# Designing an antibody Fv against beta-L-arabinobiosidase

A surface of strands and loops rich in lysines, acids and amides is comfortable in water. To cover it, a binder must repay the cost of displacing that water through hydrogen bonds and close packing. This was the problem posed by a site on beta-L-arabinobiosidase (HypBA2) from Bifidobacterium longum subsp. longum.

Target sequence: TNVDSASKSTTNVAKDADVTGTTYAEKDTNYPAKNAVDGKTVMESFWGTKGSENKTDTLNIKFKDGKQKIDDIRLYFYQSSSSQTISGYAEPANYKLEYQKDDGTWAPIADQVRTPNYAGANYNRIQFTPVETTTIRVTFTPQAGMAVGVKEIEAYNT

Starting Fv: VH: QVQLVQSGAEVKKPGASVKVSCKAFGYTFTGHALHWVRQAPGQGLEWVGWINPNSGDTNYAQKFQGRVTMTRDTSISTAYMELSRLRSDDTAVYYCARVRWGYDAFDIWGQGTMVTVSS VL: DIQMTQSPSSVSASVGDRVTIACRASQSISSYLNWYQQRPGKAPQLLIYAASSLQSGVPSRFSGSGSGTDFTLTINSLQPEDFATYYCQQSYYTPWTFGGGTKLEIK

Co-folded model of the target and the binder:
């Protein structure tokens, strides 16, 4: 490849991204899509799909600084428990990661190493062969009868 | 057609246990949360708890914690609720109910299982 | 736990009447309020979800409104098949809780 080490960064390029195009963004005004990119992983700041009639929902992340090289995505899910006041949220049954190519079409992010290799209850790290893109999207399939809450999505060039 | 079919009526003595089954037809069993709700004769509806049929995770109303166990067998699309140390005030119709896709509401209910606890 | 208070507990009405049933939550539940109809000897059936959304197959004479703590079910032009007990239910916080019911009787 011709991507060099000078483009490596500890900067989360997804922070404050444009989330326009998210399939269920604002129906419940308490948990809007912008909460997934606000840099906070606390329990009350998440994008929530509770109330969505969609079988899957897609979080769309357009980087504010344009095209970025990334190789590392981190996903933080919100989940309800017997001690929580907000019901109906669990980590998804699965998620699919895609990036937008220069011609505007979408491709899967290939060669993923997921830690854990299922949708983990809170923290998930996904490492992959670097891609250069302006936009990523993540499509979530919820668990039966549950909604998906995303506390944060981060993207890095490590 | 989409339906939930429950096991038949039960008569039990105080101190016994009861296990009610709920078999799903016509939809993907693991795609919808399943809840249990009871109704004492002439009374309103009371939430007992729920199970995630995909993961097996459960959540019980505090009143039933320690006495209720909810399980499922995904190979036969069947959920179970077991209530132990029965008392006369557990006499009720027990319903299983499916959570609607896209919103937390019960769109399909089983026909109910009468559990009578008498000495 | 969230207490759901229904009023009235019973109502007598005639075919063709307009009937209104109220439901109040002890704290805000946003619009996570559902309404069920239960005919004698039958399981409950979903009428309205998300405070105002009509479940598929439910006649348009049923409507729901409200958000926060105060909710209303309205039946416009009561029909003979509508004589039943009606329950509200919140699904915002576990345990999910029901109102005490409103029995609608023929006058």
């Amino acid at each position: 490849t011709n991507v060099d080490s000078a483009s490596k960064s500890t900067t989360n390029v997804a922070k404050d991204a444009d989330v326009t195009g998210t399939t269920y963004a604002e129906k419940d005004t308490n948990y809007p899509a912008k909460n997934a990119v606000d840099g906070k992983t606390v329990m009350e700041s998440f994008w929530g799909t509770k109330g969505s009639e969609n079988k899957t929902d897609t979080l769309n992340i357009k980087f504010k600084d344009g095209k970025q090289k990334i190789d590392d995505i981190r996903l933080y899910f919100y989940q309800s428990s017997s001690s929580q006041t907000i019901s109906g949220y669990a980590e998804p049954a699965n998620y699919k990661l895609e990036y937008q190519k220069d011609d505007g079409t979408w491709a899967p992010i290939a060669d993923q190493v997921r830690t854990p290799n299922y949708a983990g209850a809170n923290y998930n790290r996904i490492q992959f062969t670097p891609v250069e893109t302006t936009t990523i999207r993540v499509t979530f399939t919820p668990q039966a009868g549950m909604a998906v809450g995303v506390k944060e999505i981060e993207a890095y060039n490590t | 057609q989409v339906q939930l079919v429950q096991s038949g009526a039960e008569v039990k003595k105080p101190g016994a246990s009861v296990k009610v089954s709920c078999k799903a037809f016509g939809y993907t069993f693991t795609g919808h949360a399943l809840h249990w709700v009871r109704q004492a004769p002439g009374q309103g509806l009371e939430w007992v708890g729920w199970i995630n049929p995909n993961s097996g995770d459960t959540n019980y109303a505090q009143k039933f914690q320690g006495r209720v166990t909810m399980t499922r067998d995904t190979s036969i699309s069947t959920a179970y609720m077991e209530l132990s140390r029965l008392r006369s005030d557990d006499t009720a119709v027990y319903y299983c109910a499916r959570v609607r896709w896209g919103y937390d509401a019960f769109d399909i209910w089983g026909q109910g299982t009468m559990v009578t606890v008498s000495s | 736990d969230i207490q759901m208070t229904q009023s009235p507990s019973s109502v007598s009405a005639s075919v063709g009447d307009r009937v209104t049933i109220a439901c109040r939550a002890s704290q805000s539940i946003s619009s996570y309020l559902n309404w069920y109809q239960q005919r004698p000897g039958k399981a409950p059936q979903l009428l309205i979800y998300a405070a105002s959304s009509l479940q598929s197959g439910v006649p348009s004479r049923f409507s729901g409104s409200g958000s926060g703590t105060d909710f209303t079910l309205t039946i416009n032009s009561l029909q003979p098949e509508d004589f039943a007990t009606y329950y509200c239910q919140q699904s915002y916080y576990t345990p999910w809780t029901f109102g005490g019911g409103t029995k609608l009787e023929i006058k």

Every structure and outcome here was computed, and none was measured. Numbering runs sequentially along each chain, without an antibody scheme. Each trial modified the running best, initially the starting Fv, and its substitutions were discarded unless it took that place.

## Trial 1

Heavy-chain A33->Y and N59->Y were made in the starting Fv, which had no reliable placement on the target. The pair was predicted to be neutral. The variant was just as poorly placed, leaving no contacts to interpret.

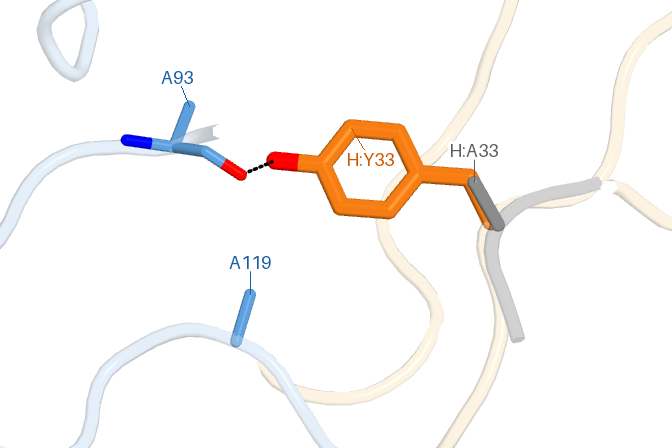
Heavy-chain A33->Y near target A93 and A119, with the old binder overlaid on the new pose (old side chain gray, new orange, target blue). These views use one predicted model apiece and draw its polar contacts as dashes; the description keeps to bonds found in a majority of the models.

## Trial 2

Light-chain Y92->W changed a CDR-L3 residue with no assignable contacts. By the model, the variant was far more likely to bind, and it became the running best. The tryptophan lay against target K96 and T139. Its larger ring probably gave the lysine's hydrocarbon stem enough cover to settle the pose.

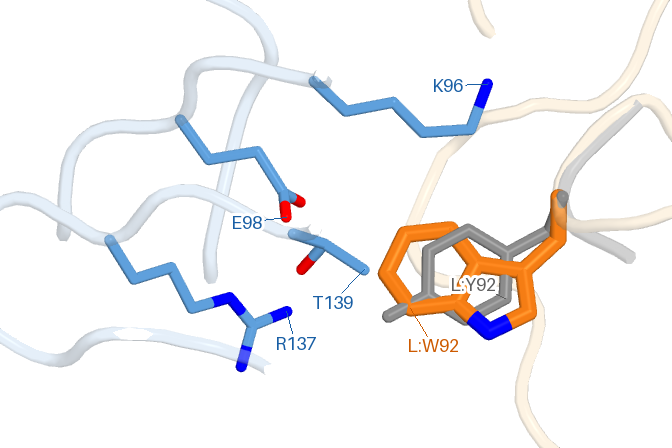
Light-chain Y92->W near target K96, E98, R137 and T139, with the old binder overlaid.

## Trial 3

Heavy-chain A33->W accompanied light-chain W92->Y. The alanine's backbone had hydrogen-bonded to target Y118, while the tryptophan had covered target K96 and T139. This was a far poorer predicted binder. It had no dependable pose, most likely because the previous gain was undone.

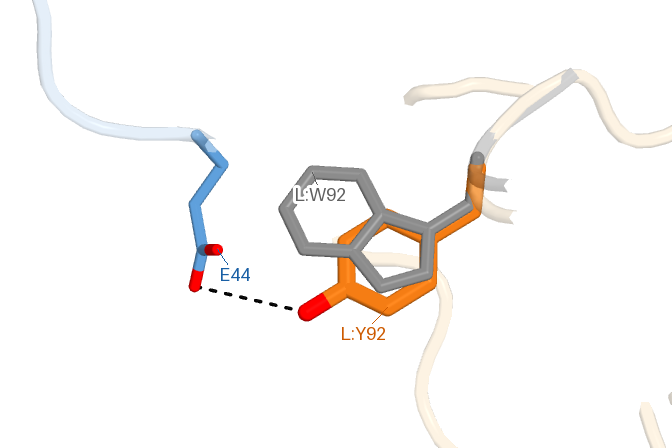
Light-chain W92->Y near target E44, with the old binder overlaid.

## Trial 4

Heavy-chain A33->Y and A105->Y joined light-chain W92->Y. The first alanine had bonded to target Y118, the second had no steady partner, and the tryptophan had met target K96 and T139. The modelled interface deteriorated sharply. The added tyrosines apparently could not replace the tryptophan, as the placement became uncertain.

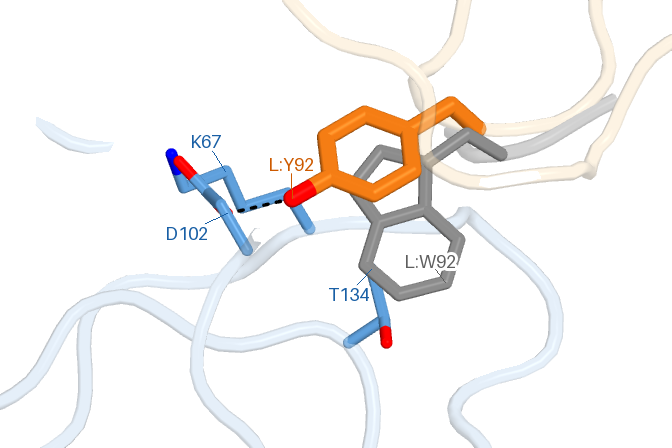
Light-chain W92->Y near target K67, D102 and T134, with the old binder overlaid.

## Trial 5

Heavy-chain A33->L, W101->Y and Y103->F altered residues contacting target D111, R114, N117 and Y118, while light-chain Y93->W replaced a ring against target K55 and T56. The set was predicted to be strongly deleterious. The pose became unreliable even with light-chain W92 present. Phenylalanine lacks the hydroxyl that presumably bonded to the target D111 backbone, but no substitution was isolated.

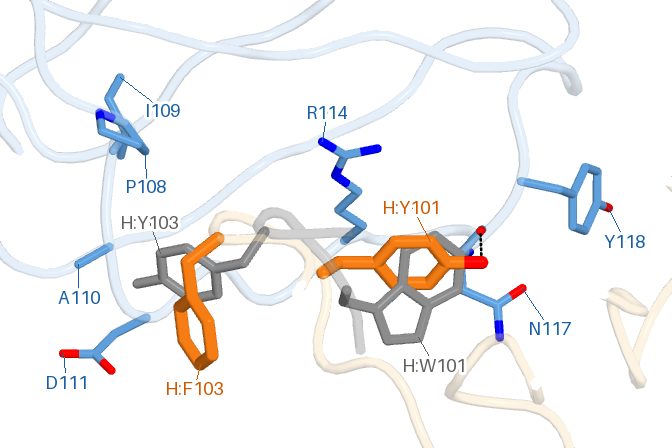
Heavy-chain W101->Y and Y103->F near target D111, R114, N117 and Y118.

## Trial 6

Heavy-chain G31->Y and A33->Y changed residues whose backbones bonded to target N117 and Y118, and light-chain W92->Y changed the ring on target K96 and T139. The model made binding far less likely. As in every variant lacking that tryptophan, no clear placement emerged.

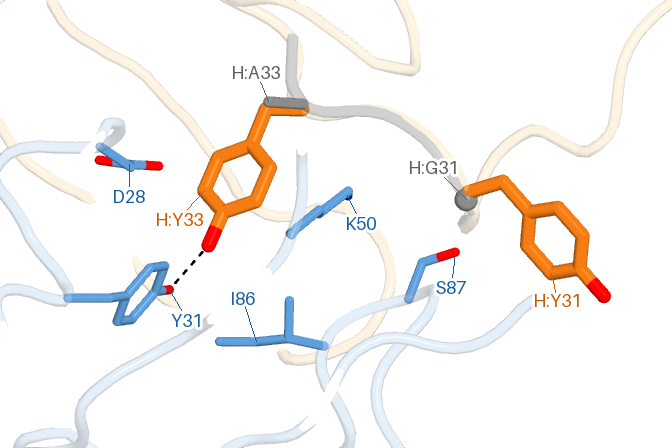
Heavy-chain A33->Y and G31->Y near target D28, Y31, K50, I86 and S87, with the old binder overlaid.

## Trial 7

Heavy-chain D57->N came with light-chain Q27->E, S53->R, T94->Y and W96->Y. None of the old residues had touched the target consistently. The modelled interface improved, giving a new running best.

Light-chain E27 formed a salt bridge with target K55, and light-chain R53 bonded to the target P108 backbone beside A110. Light-chain Y94 rested on target N94 and T141, and light-chain Y96 hydrogen-bonded to target K96. Heavy-chain N57 stayed unengaged. Together, the gains probably outweighed the loss of backbone bonds from heavy-chain H32 and A33 to target Y118.

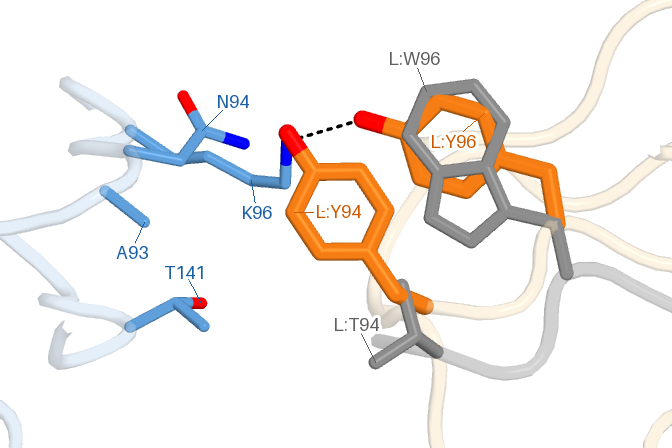
Light-chain T94->Y and W96->Y near target A93, N94, K96 and T141.

## Trial 8

Heavy-chain W101->H and Y103->I changed residues contacting target N117, P108 and D111. Light-chain S91->Q and Y93->H changed those meeting target K96, K55, T56 and T141. The result was a poorer predicted binder. Heavy-chain H101 kept target N117, but hydrogen bonds to the target D111 backbone and K96 disappeared, and light-chain H93 held only target T56. New CDR-H1 backbone bonds to target Y118 apparently did not compensate.

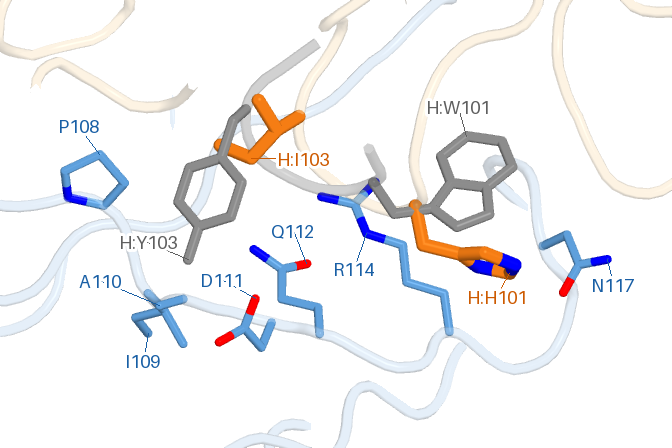
Heavy-chain Y103->I and W101->H near target P108, D111 and N117.

## Trial 9

Heavy-chain R100->Y was combined with light-chain A50->Y and Y93->T. The arginine had grazed target D111 and the alanine target P108, while the tyrosine had covered target K55, T56 and T141. The modelled interface deteriorated greatly. Light-chain Y50 reached target E98, A107 and P108, but light-chain S31 and Y32 lost their packing against that proline, suggesting that the new ring displaced them. The other new residues made little contact.

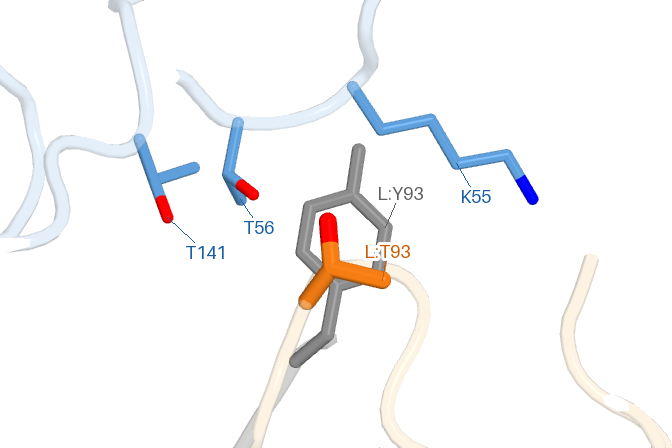
Light-chain Y93->T near target K55, T56 and T141.

## Trial 10

Heavy-chain R100->Y and light-chain Y93->T recurred, now with heavy-chain G31->Y at a glycine that had brushed target N117. This combination was predicted to be roughly neutral and was not kept. Heavy-chain Y100 bonded to the target Q112 backbone and light-chain D1 paired with target K55, while heavy-chain Y103 left target P108. The comparison pointed to light-chain A50->Y as the likely liability in trial 9.

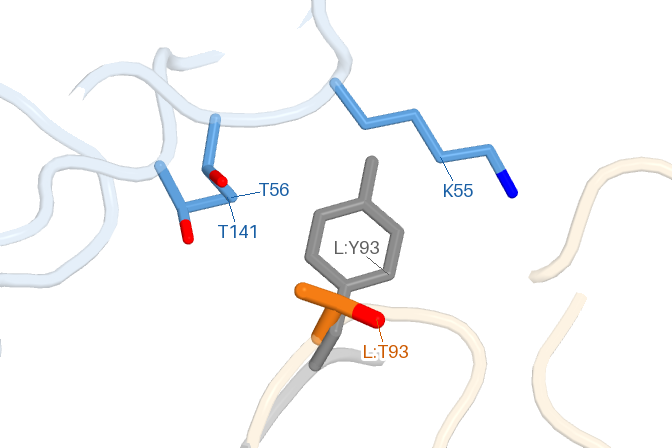
Light-chain Y93->T beside target K55, T56 and T141.

## Trial 11

Heavy-chain R100->W, W101->Q and G102->A accompanied light-chain Y93->T. The old tryptophan had leaned on target N117, its neighbors had skimmed target D111, Q112 and R114, and the tyrosine had covered target K55, T56 and T141. A slightly better predicted binder resulted and became the running best.

Heavy-chain Q101 lay against target N117 and Y118, and heavy-chain A102 against target Q112 and R114. Heavy-chain Y103 gained a bond to the target Q112 backbone. A closer CDR-H3 fit may have offset the lighter contact of light-chain T93.

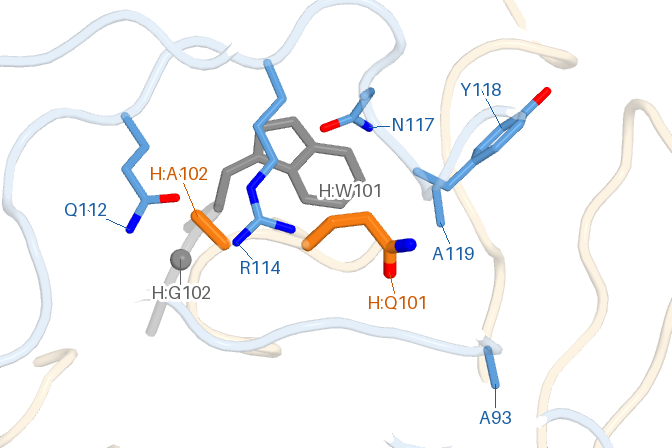
Heavy-chain W101->Q and G102->A near target Q112, R114, N117 and Y118.

## Trial 12

Heavy-chain H32->I came with light-chain Y32->Q and P95->D. The histidine had bonded to target N117, and the proline had grazed target K55. The tyrosine had spanned target K96, E98 and P108 while bonding to the L97 backbone. By the model, binding became much less likely. Both hydrogen bonds vanished, the aspartate found no partner, and light-chain W92 lost its packing on target K96. Glutamine probably could not supply the ring's broad face.

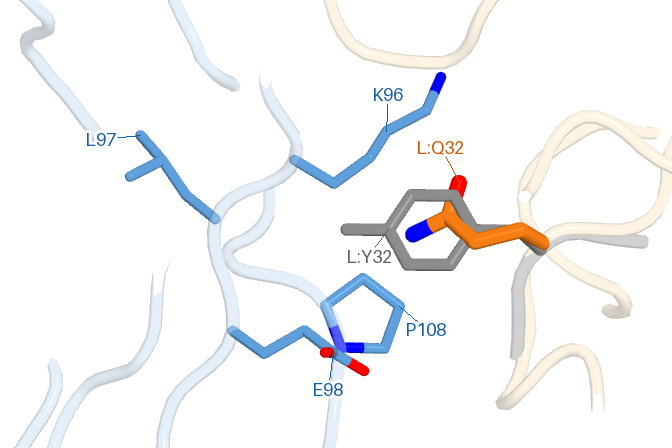
Light-chain Y32->Q near target K96, L97, E98 and P108.

## Trial 13

Heavy-chain H32->Y, A33->W, V99->I and Q101->H all bordered target N117 and Y118. There the histidine had made a hydrogen bond, the glutamine had packed closely, and the others had made glancing contact. The set was predicted to be slightly beneficial and became the running best.

Heavy-chain W33 covered target A93 and Y118, heavy-chain Y32 and H101 maintained packing, and heavy-chain I99 was unengaged. Lost contacts from heavy-chain W50, N52 and N54 may have limited the gain.

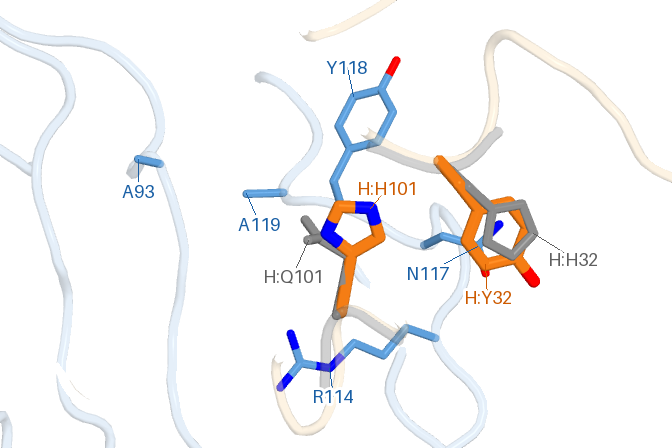
Heavy-chain Q101->H and H32->Y near target A93, R114, N117 and Y118.

## Trial 14

Heavy-chain Y32->N replaced a ring on target N117, and light-chain Y32->N replaced one contacting target K96, L97, E98 and P108. The modelled interface deteriorated slightly. The light-chain asparagine retained only target K96. A hydrogen bond from the heavy-chain asparagine to target N117, with new packing elsewhere, may have softened that loss.

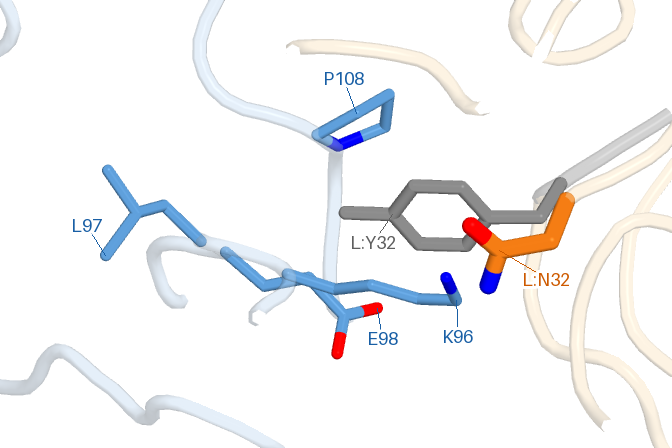
Light-chain Y32->N near target K96, L97, E98 and P108.

## Trial 15

Heavy-chain G31->S, W33->F and I99->M changed, respectively, a backbone partner of target N117, the ring on target A93 and Y118, and an unengaged residue. The variant was less likely to bind, by the model. Serine preserved the backbone bond and methionine brushed target N117, but phenylalanine lost target A93. Light-chain Y32 and A50 also lost contacts with target L97 and P108, suggesting a wider shift.

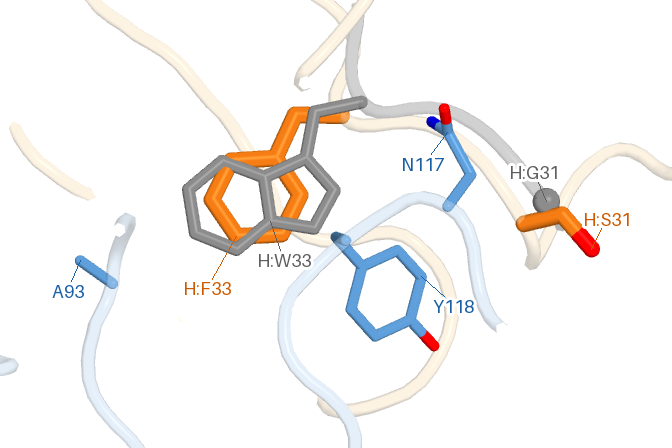
Heavy-chain W33->F and G31->S near target A93, N117 and Y118.

## Trial 16

Heavy-chain Y32->G joined light-chain Y32->H and Y94->H. The first tyrosine had met target N117, the second target K96, L97, E98 and P108, and the third, faintly, target K55 and N94. These substitutions were predicted to be strongly deleterious. Light-chain H32 kept only target K96, the other replacements made marginal contact, and heavy-chain T30 and W33 lost target Y118. Shrinking side chains on both chains probably loosened the fit.

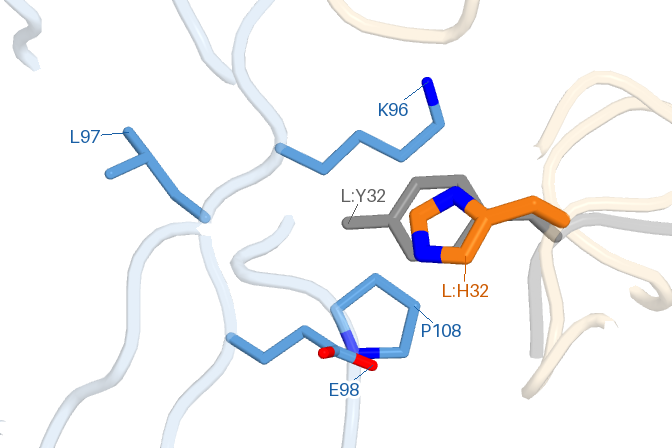
Light-chain Y32->H near target K96, L97, E98 and P108.

## Trial 17

Heavy-chain G31->S and W33->F again changed the partners of target N117, A93 and Y118, now with heavy-chain S55->R at an unengaged position. The modelled interface fared about the same, and the running best stood. The arginine formed a salt bridge with target E91, and heavy-chain N52 and N54 regained target Y118. These gains may have balanced lost contacts, including phenylalanine's with target A93.

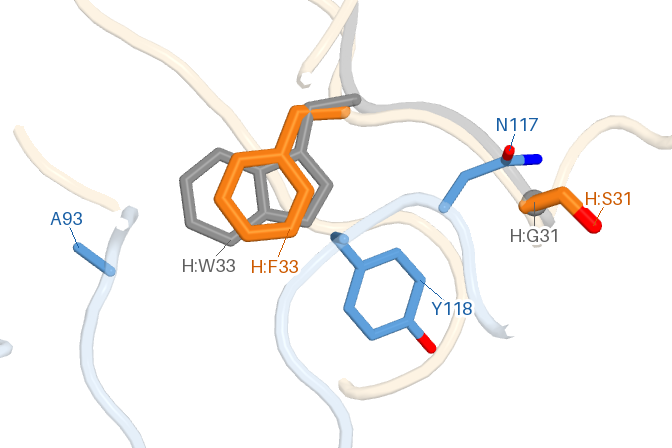
Heavy-chain W33->F and G31->S beside target A93, N117 and Y118.

## The final design

The overall best came from trial 13 and carried the substitutions of trials 2, 7, 11 and 13. It was a far better predicted binder than the start, with a confidently modelled interface.

Final Fv: VH: QVQLVQSGAEVKKPGASVKVSCKAFGYTFTGYWLHWVRQAPGQGLEWVGWINPNSGNTNYAQKFQGRVTMTRDTSISTAYMELSRLRSDDTAVYYCARIWHAYDAFDIWGQGTMVTVSS VL: DIQMTQSPSSVSASVGDRVTIACRASESISSYLNWYQQRPGKAPQLLIYAASRLQSGVPSRFSGSGSGTDFTLTINSLQPEDFATYYCQQSWTYPYTFGGGTKLEIK

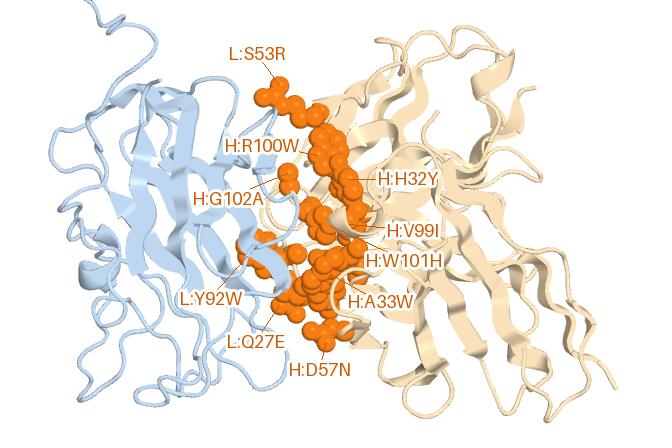
The final complex, with the target pale blue, the binder pale orange and side chains that differ from the start as orange spheres.

## What this target wants

The predictions favored aromatic cover and polar partners around target K96. Light-chain W92 had the clearest support, being the only substitution tested alone. Light-chain Y32 combined a broad ring with a bond to the target L97 backbone, while heavy-chain D104 and the light-chain S91 backbone met the lysine's charged tip.

Along the target loop from I109 to Y118, the predictions favored a hydrogen-bonding tyrosine at heavy-chain 103, a small alanine at 102, a large ring at 33 and backbone bonds from 30 and 31. Heavy-chain 101 accommodated tryptophan, glutamine or histidine. These preferences came from grouped substitutions and were less certain.

The modelled results argued against returning light-chain W92 to tyrosine, shrinking light-chain Y32, removing the hydroxyl of heavy-chain Y103, or crowding target P108 with a large ring at light-chain 50.